# Designing a nanobody against a PadR-like regulator

The target is a transcriptional regulator of the PadR-like family from Clostridium. The site is a mostly helical surface where glutamates lie among other polar and nonpolar residues.

Target sequence: MSIKDFIPMSETAYYILLSLTEERHGYAVMQYVSKLTNERINLGPGTLYGTLSKLEKTDLVMITKQENKRKYYKITEQGEEVLEAEIQRIEELYTNGREVFSNGRK

Starting nanobody (VHH) sequence: EVQLQASGGGFVQPGGSLRLSCAASGAIPVFNTSGWFRQAPGKEREFVSAIRQGLREKHYYADSVKGRFTISRDNSKNTVYLQMNSLRAEDTATYYCAWQNQPYSSPPITYWGQGTQVTVSS

All structures and binding outcomes here are computed predictions, not laboratory measurements. Residues are numbered sequentially along each chain, without an antibody numbering scheme. Each variant is made from, and compared with, the working design, meaning the best design so far.

## The starting contacts of the CDR loops

Problem 1. The binder's F31, in CDR1, rests against target E84, I87 and Q88, while its Y104, in CDR3, lies against I7, Q88, R89 and E92. What does F31L+Y104I do?

Solution. Predicted binding is reduced, and the variant has no reliable placement on the target. Aliphatic side chains may cover these surfaces less well than rings, though either mutation could be responsible.

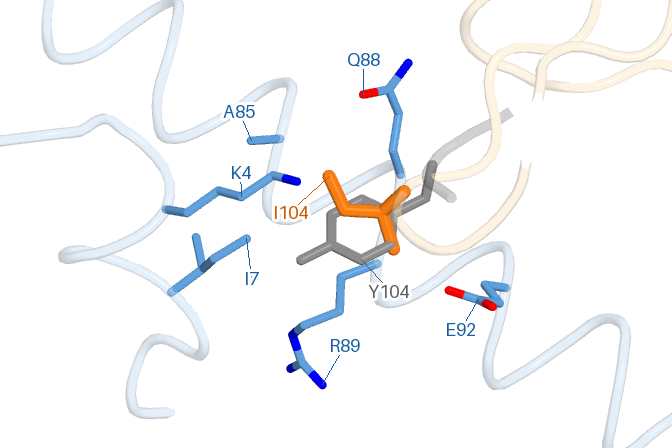
Y104I beside target I7, Q88, R89 and E92, with the old side chain in gray, the new one in orange and target residues in blue. Only one of the repeated predictions is pictured each time, with dashes for its possible hydrogen bonds; only those that persist from model to model count as bonds in the text.

Problem 2. Binder I28 has no consistent target contact, whereas Y104 touches target I7, Q88, R89 and E92. How does I28L+Y104G fare?

Solution. It is inferior by the score, and its position is uncertain. Removing the tyrosine side chain is the likelier cause, although I28L is not tested alone.

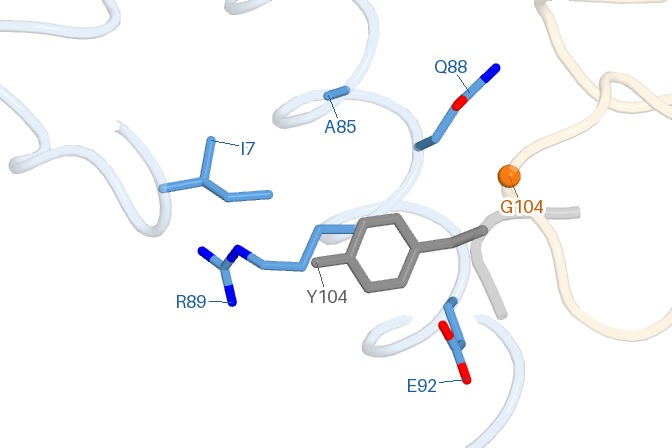
Y104G with target I7, A85, Q88, R89 and E92.

Problem 3. Binder G54, in CDR2, grazes target E84, and Q102, in CDR3, has a backbone hydrogen bond with target Q88. What follows from G54L+Q102D?

Solution. The modelled interaction gets weaker, with no dependable contacts to inspect. Leucine may crowd the loop, or aspartate may be repelled by the acidic site.

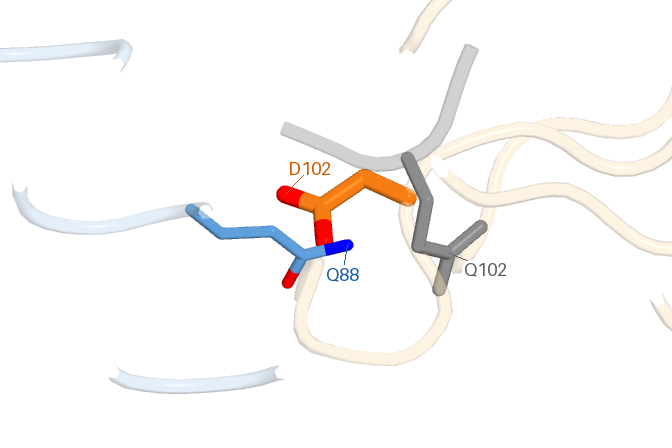
Q102D next to target Q88.

Problem 4. Binder V30, in CDR1, forms a backbone hydrogen bond with target E91. What is the effect of V30I?

Solution. Predicted binding is improved, and V30I enters the working design. I30 keeps the hydrogen bond and also reaches target I87, so its extra carbon probably extends the hydrophobic contact beside binder F31.

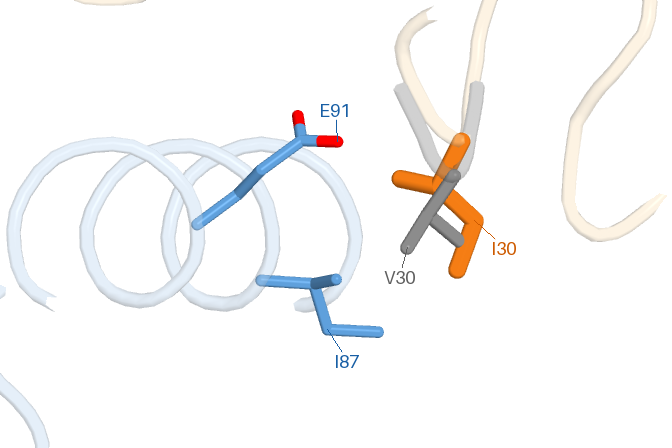
V30I with target I87 and E91.

Problem 5. Binder P103, in CDR3, makes no lasting contact with the target. How does P103H compare?

Solution. Predicted binding is essentially unchanged, and the mutation is not kept. H103 forms a hydrogen bond to target E92 and binder Y104 gains contact with target A85, but binder S105 loses its hydrogen bond to E92. The gains and the loss plausibly cancel.

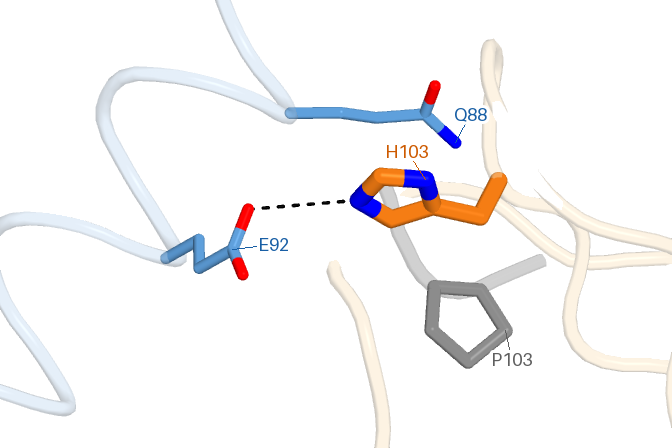
P103H near target Q88 and E92.

Problem 6. Binder I30 touches target I87 and has a backbone hydrogen bond with E91, while binder S105 hydrogen-bonds to E92. What happens with I30L+S105G?

Solution. The variant is inferior by the score and cannot be placed with confidence. Leucine's different branching may fit I87 less well, or glycine may cost a hydrogen bond and loosen CDR3.

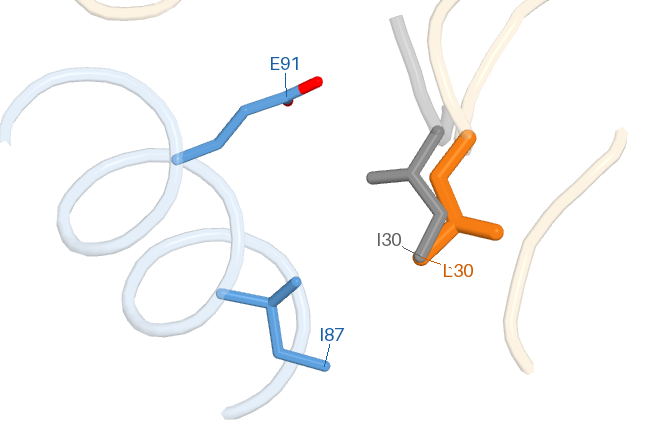
I30L beside target I87 and E91.

## The surface around target E84

Problem 7. The ring of binder F31 sits against target E84, I87 and Q88. What does F31N do?

Solution. The modelled interaction gets much weaker, and no trustworthy pose emerges. This single mutation isolates position 31, where a small polar amide probably cannot replace the ring's broad nonpolar face.

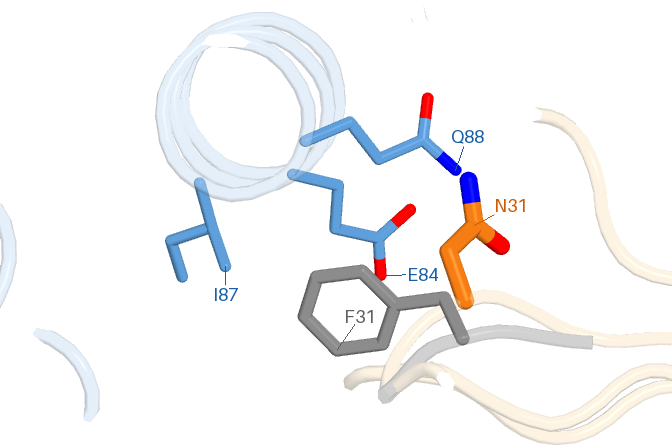
F31N with target E84, I87 and Q88.

Problem 8. Binder G54 only brushes target E84, and binder Q102 shares a backbone hydrogen bond with Q88. How does G54H+Q102D fare?

Solution. Predicted binding is reduced, and the new contacts are uncertain. Q102D also appears in Problem 3, which makes it a suspect, but both variants replace glycine with a bulky residue too.

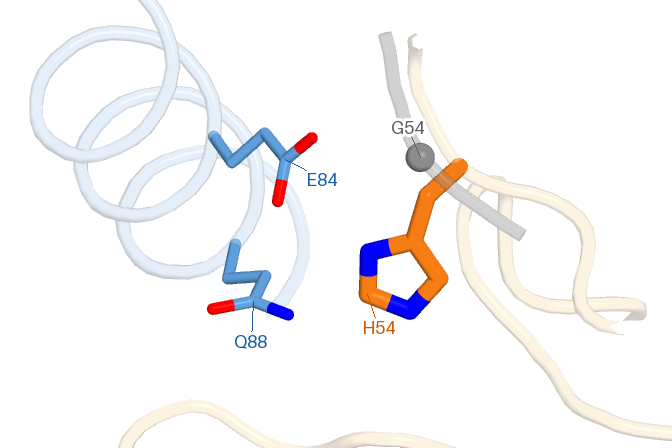
G54H near target E84 and Q88.

Problem 9. Binder L55, in CDR2, nestles against target E80, L83 and E84, with a backbone hydrogen bond to E84. What is the result of L55R?

Solution. It is inferior by the score, with no settled pose. Arginine might seem suited to the glutamates, but this spot probably favors nonpolar contact with L83 and the carbon stems of E80 and E84.

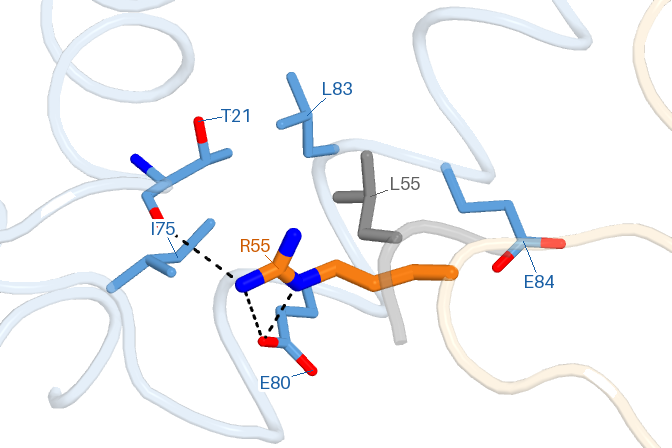
L55R among target T21, I75, E80, L83 and E84.

Problem 10. Binder F31 contacts target E84, I87 and Q88. What happens when F31R puts a positive charge there?

Solution. Predicted binding is greatly reduced, and the binder's placement is unreliable. Any attraction to E84 apparently fails to repay the loss of the ring's packing.

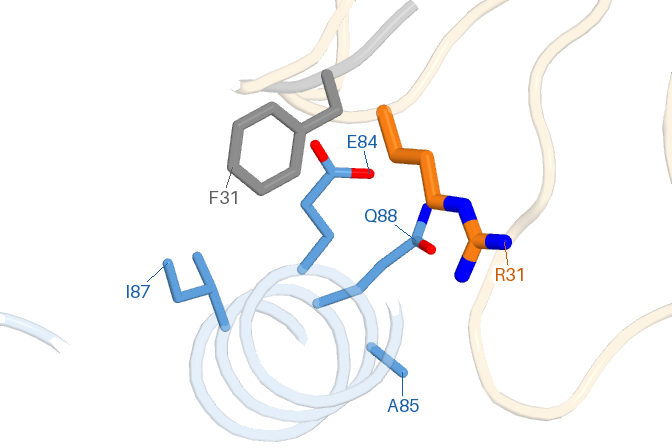
F31R with target E84, A85, I87 and Q88.

Problem 11. Binder R52, in CDR2, forms a salt bridge with target E84, which binder F31 touches along with I87 and Q88. What does F31Y+R52Q do?

Solution. The modelled interaction gets weaker, leaving no clear pose. Neutral glutamine cannot form the salt bridge, and tyrosine's hydroxyl may be hard to accommodate. The two effects cannot be separated here.

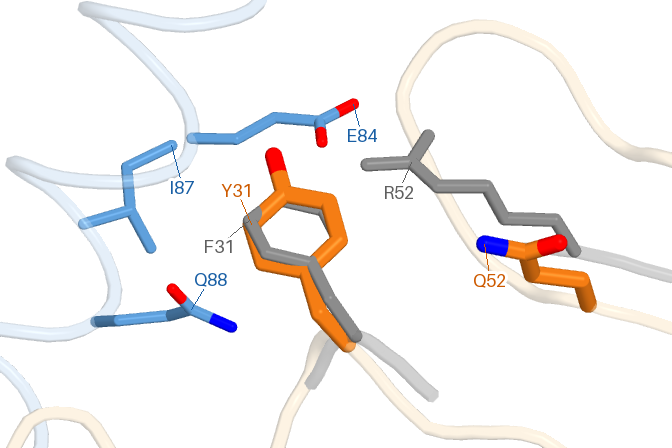
F31Y+R52Q beside target E84, I87 and Q88.

## The CDR3 patch and the neighboring loops

Problem 12. Binder I30 contacts target I87 and E91, and binder Y104 covers I7, Q88, R89 and E92. How does I30K+Y104S compare?

Solution. It is far inferior by the score, and its contacts cannot be assigned. A charge beside nonpolar I87 and the loss of the large ring could both contribute.

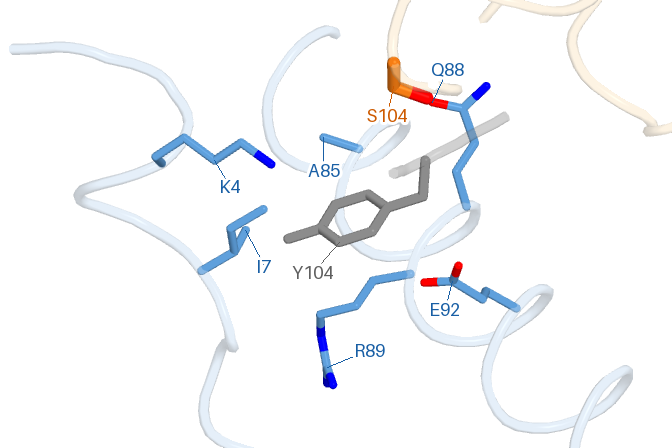
Y104S, overlaid on the working design's pose, with target I7, Q88, R89 and E92.

Problem 13. Binder F31 meets target E84, I87 and Q88, while binder Y104 meets I7, Q88, R89 and E92. What follows from F31E+Y104H?

Solution. Predicted binding is sharply reduced, with no credible pose. Glutamate at position 31 may be repelled by target E84, and histidine offers a smaller, more polar ring than tyrosine. Their separate shares are unknown.

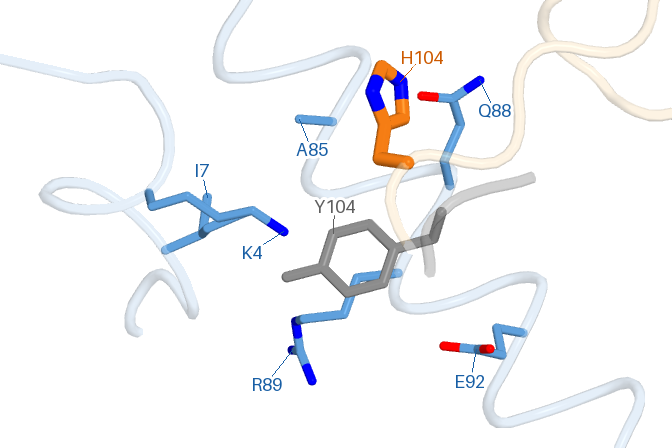
Y104H, superimposed on the working design's pose, near target I7, Q88, R89 and E92.

Problem 14. Binder Y104 lies across target I7, Q88, R89 and E92. What does Y104E do alone?

Solution. The modelled interaction gets much weaker, and the binder has no well-defined position. Although target K4 and R89 are nearby, glutamate probably gives up the ring's packing and brings a like charge close to E92.

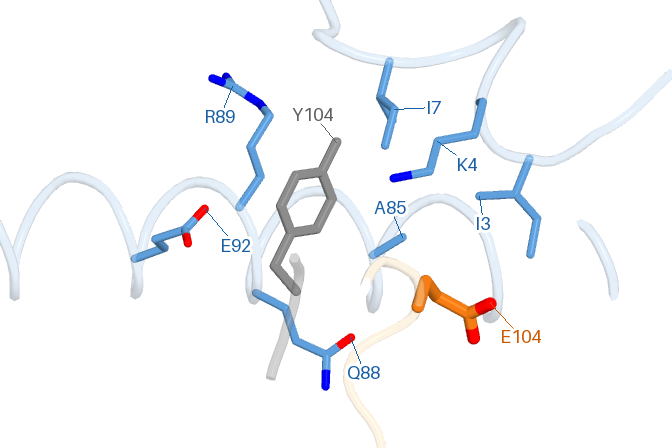
Y104E, laid onto the working design's pose, with target K4, I7, Q88, R89 and E92.

Problem 15. Binder L55 rests on target E80, L83 and E84, and binder S105 hydrogen-bonds to E92. How does L55Q+S105K fare?

Solution. The score marks it as far inferior, and its pose is uncertain. Glutamine may be too polar for the patch at L83, while lysine may be too long to take over serine's hydrogen bond.

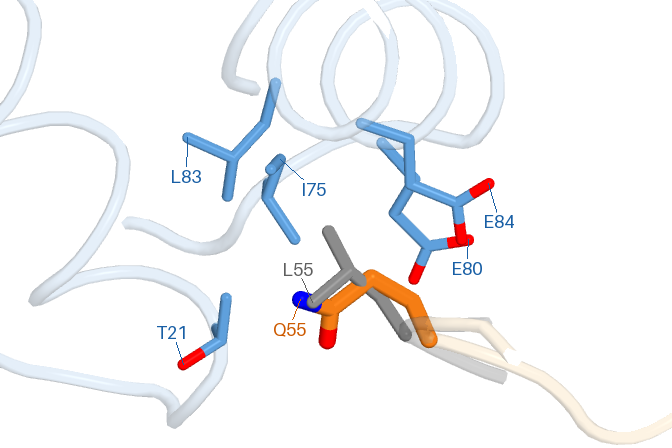
L55Q among target T21, I75, E80, L83 and E84.

Problem 16. Binder F31 leans on target E84, I87 and Q88, and binder Q102 has a backbone hydrogen bond with Q88. What is the effect of F31D+Q102A?

Solution. Predicted binding is greatly reduced, without a reliable structure to explain it. Alanine can in principle keep a backbone bond, so suspicion falls on the short, acidic aspartate, in line with the other losses at position 31.

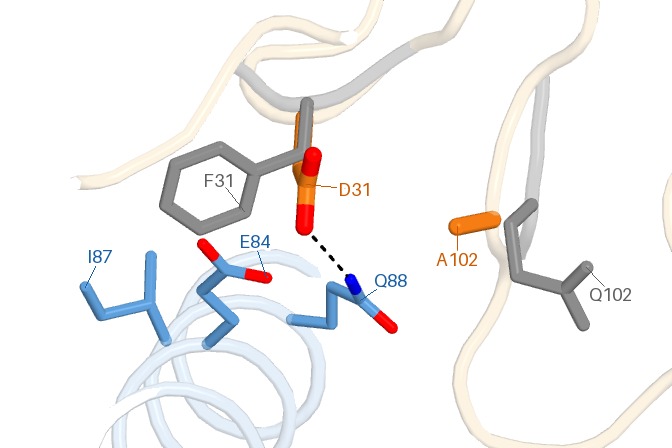
F31D+Q102A with target E84, I87 and Q88.

## The patches at target L83 and E91

Problem 17. Binder L55 touches target E80, L83 and E84. What happens with L55H?

Solution. The modelled interaction gets weaker, and no dependable pose is found. A flat, polar imidazole probably matches this patch less well than an aliphatic side chain does.

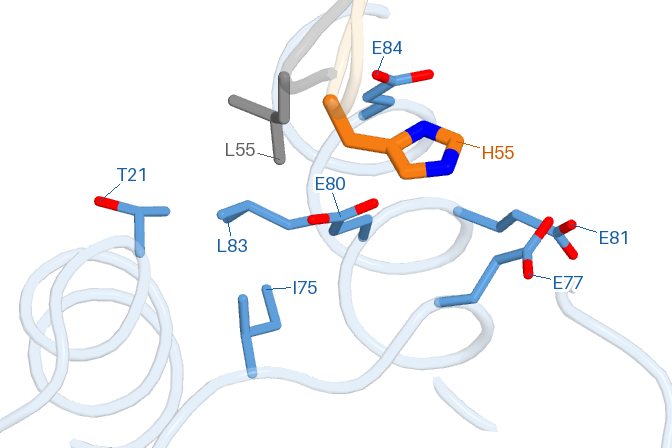
L55H, overlaid on the working design's pose, near target T21, E80, L83 and E84.

Problem 18. Binder P29, in CDR1, just skims target E91. Binder L55 sits against target E80, L83 and E84, with a backbone hydrogen bond to E84. What does P29Y+L55V do?

Solution. The variant is far superior by the score, and both mutations join the working design. Y29 now lies against E91, while V55 keeps leucine's packing partners without the backbone hydrogen bond. Added ring contact and a more compact fit at position 55 may both help, but this variant alone cannot divide the credit.

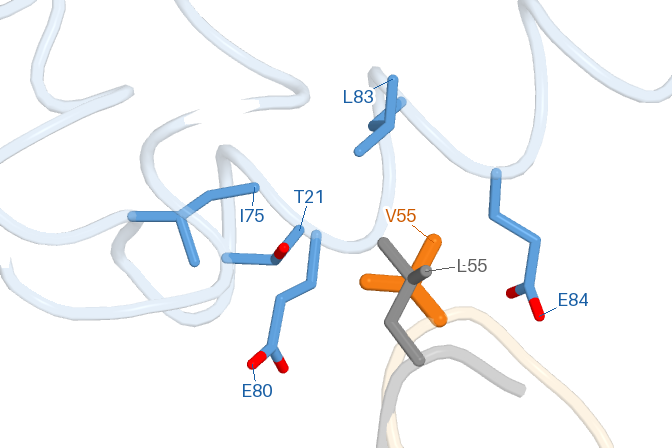
L55V with target T21, I75, E80, L83 and E84.

Problem 19. Binder V55 contacts target E80, L83 and E84. With Y29 in place, what does V55L do?

Solution. Predicted binding is reduced, so valine stays. Leucine touches the same residues and even regains the backbone hydrogen bond to E84, so the contacts do not explain the loss. Valine itself helps in this background, perhaps because its shorter side chain lets the loop sit more comfortably.

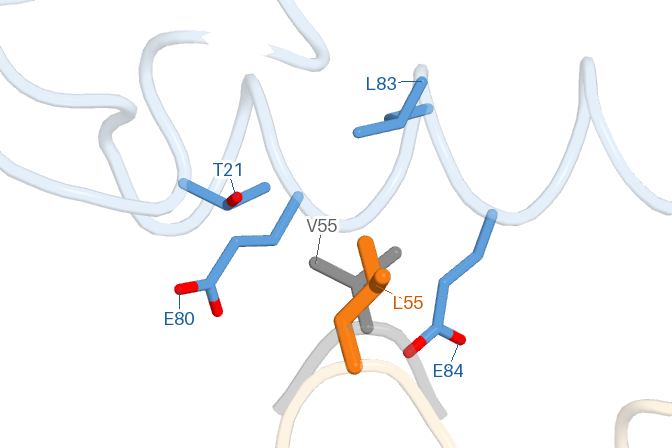
V55L beside target T21, E80, L83 and E84.

## The whole interface

The best design carries P29Y+V30I+L55V. It is far superior to the starting nanobody by the score, and its interface is predicted with moderate confidence.

Final sequence: EVQLQASGGGFVQPGGSLRLSCAASGAIYIFNTSGWFRQAPGKEREFVSAIRQGVREKHYYADSVKGRFTISRDNSKNTVYLQMNSLRAEDTATYYCAWQNQPYSSPPITYWGQGTQVTVSS

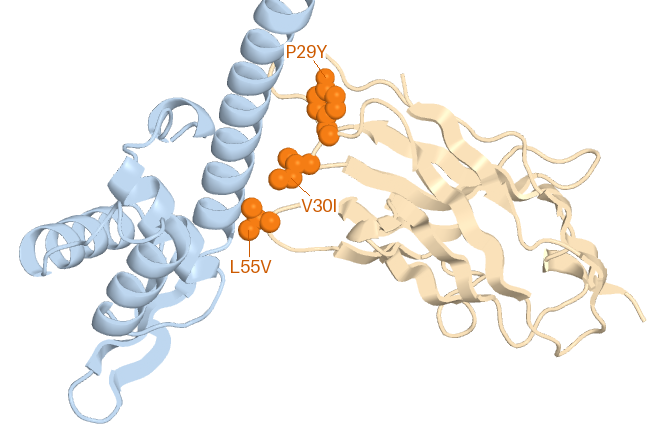
The final complex, with the target in pale blue, the binder in pale orange and the side chains that differ from the start as orange spheres.

The predictions favor a binder that lays aromatic and aliphatic side chains along this helical surface, despite its many charges. Binder F31 covers target E84, I87 and Q88, while Y104 covers I7, Q88, R89 and E92 and, in the final design, hydrogen-bonds to target K4. Isoleucine is preferred at binder position 30, against target I87 and E91, and valine at position 55, against E80, L83 and E84. Binder Y29 adds contact with E91, though its own contribution is less certain.

Polar contacts complete the modelled interface. Binder R52 forms a salt bridge with target E84, and R56 does so with E77 and E80. Binder S105 hydrogen-bonds to target E92, and Q102 has a backbone bond with Q88. None of these binder residues is mutated alone, so their individual importance is unknown.

The predictions disfavor trading the rings at positions 31 and 104 for small polar or charged residues, and placing polar or charged residues at position 55. Bulk at position 54 combined with aspartate at 102 also fares poorly. On this target, they favor keeping well-fitted nonpolar packing even where a nearby charge seems to invite an opposite one.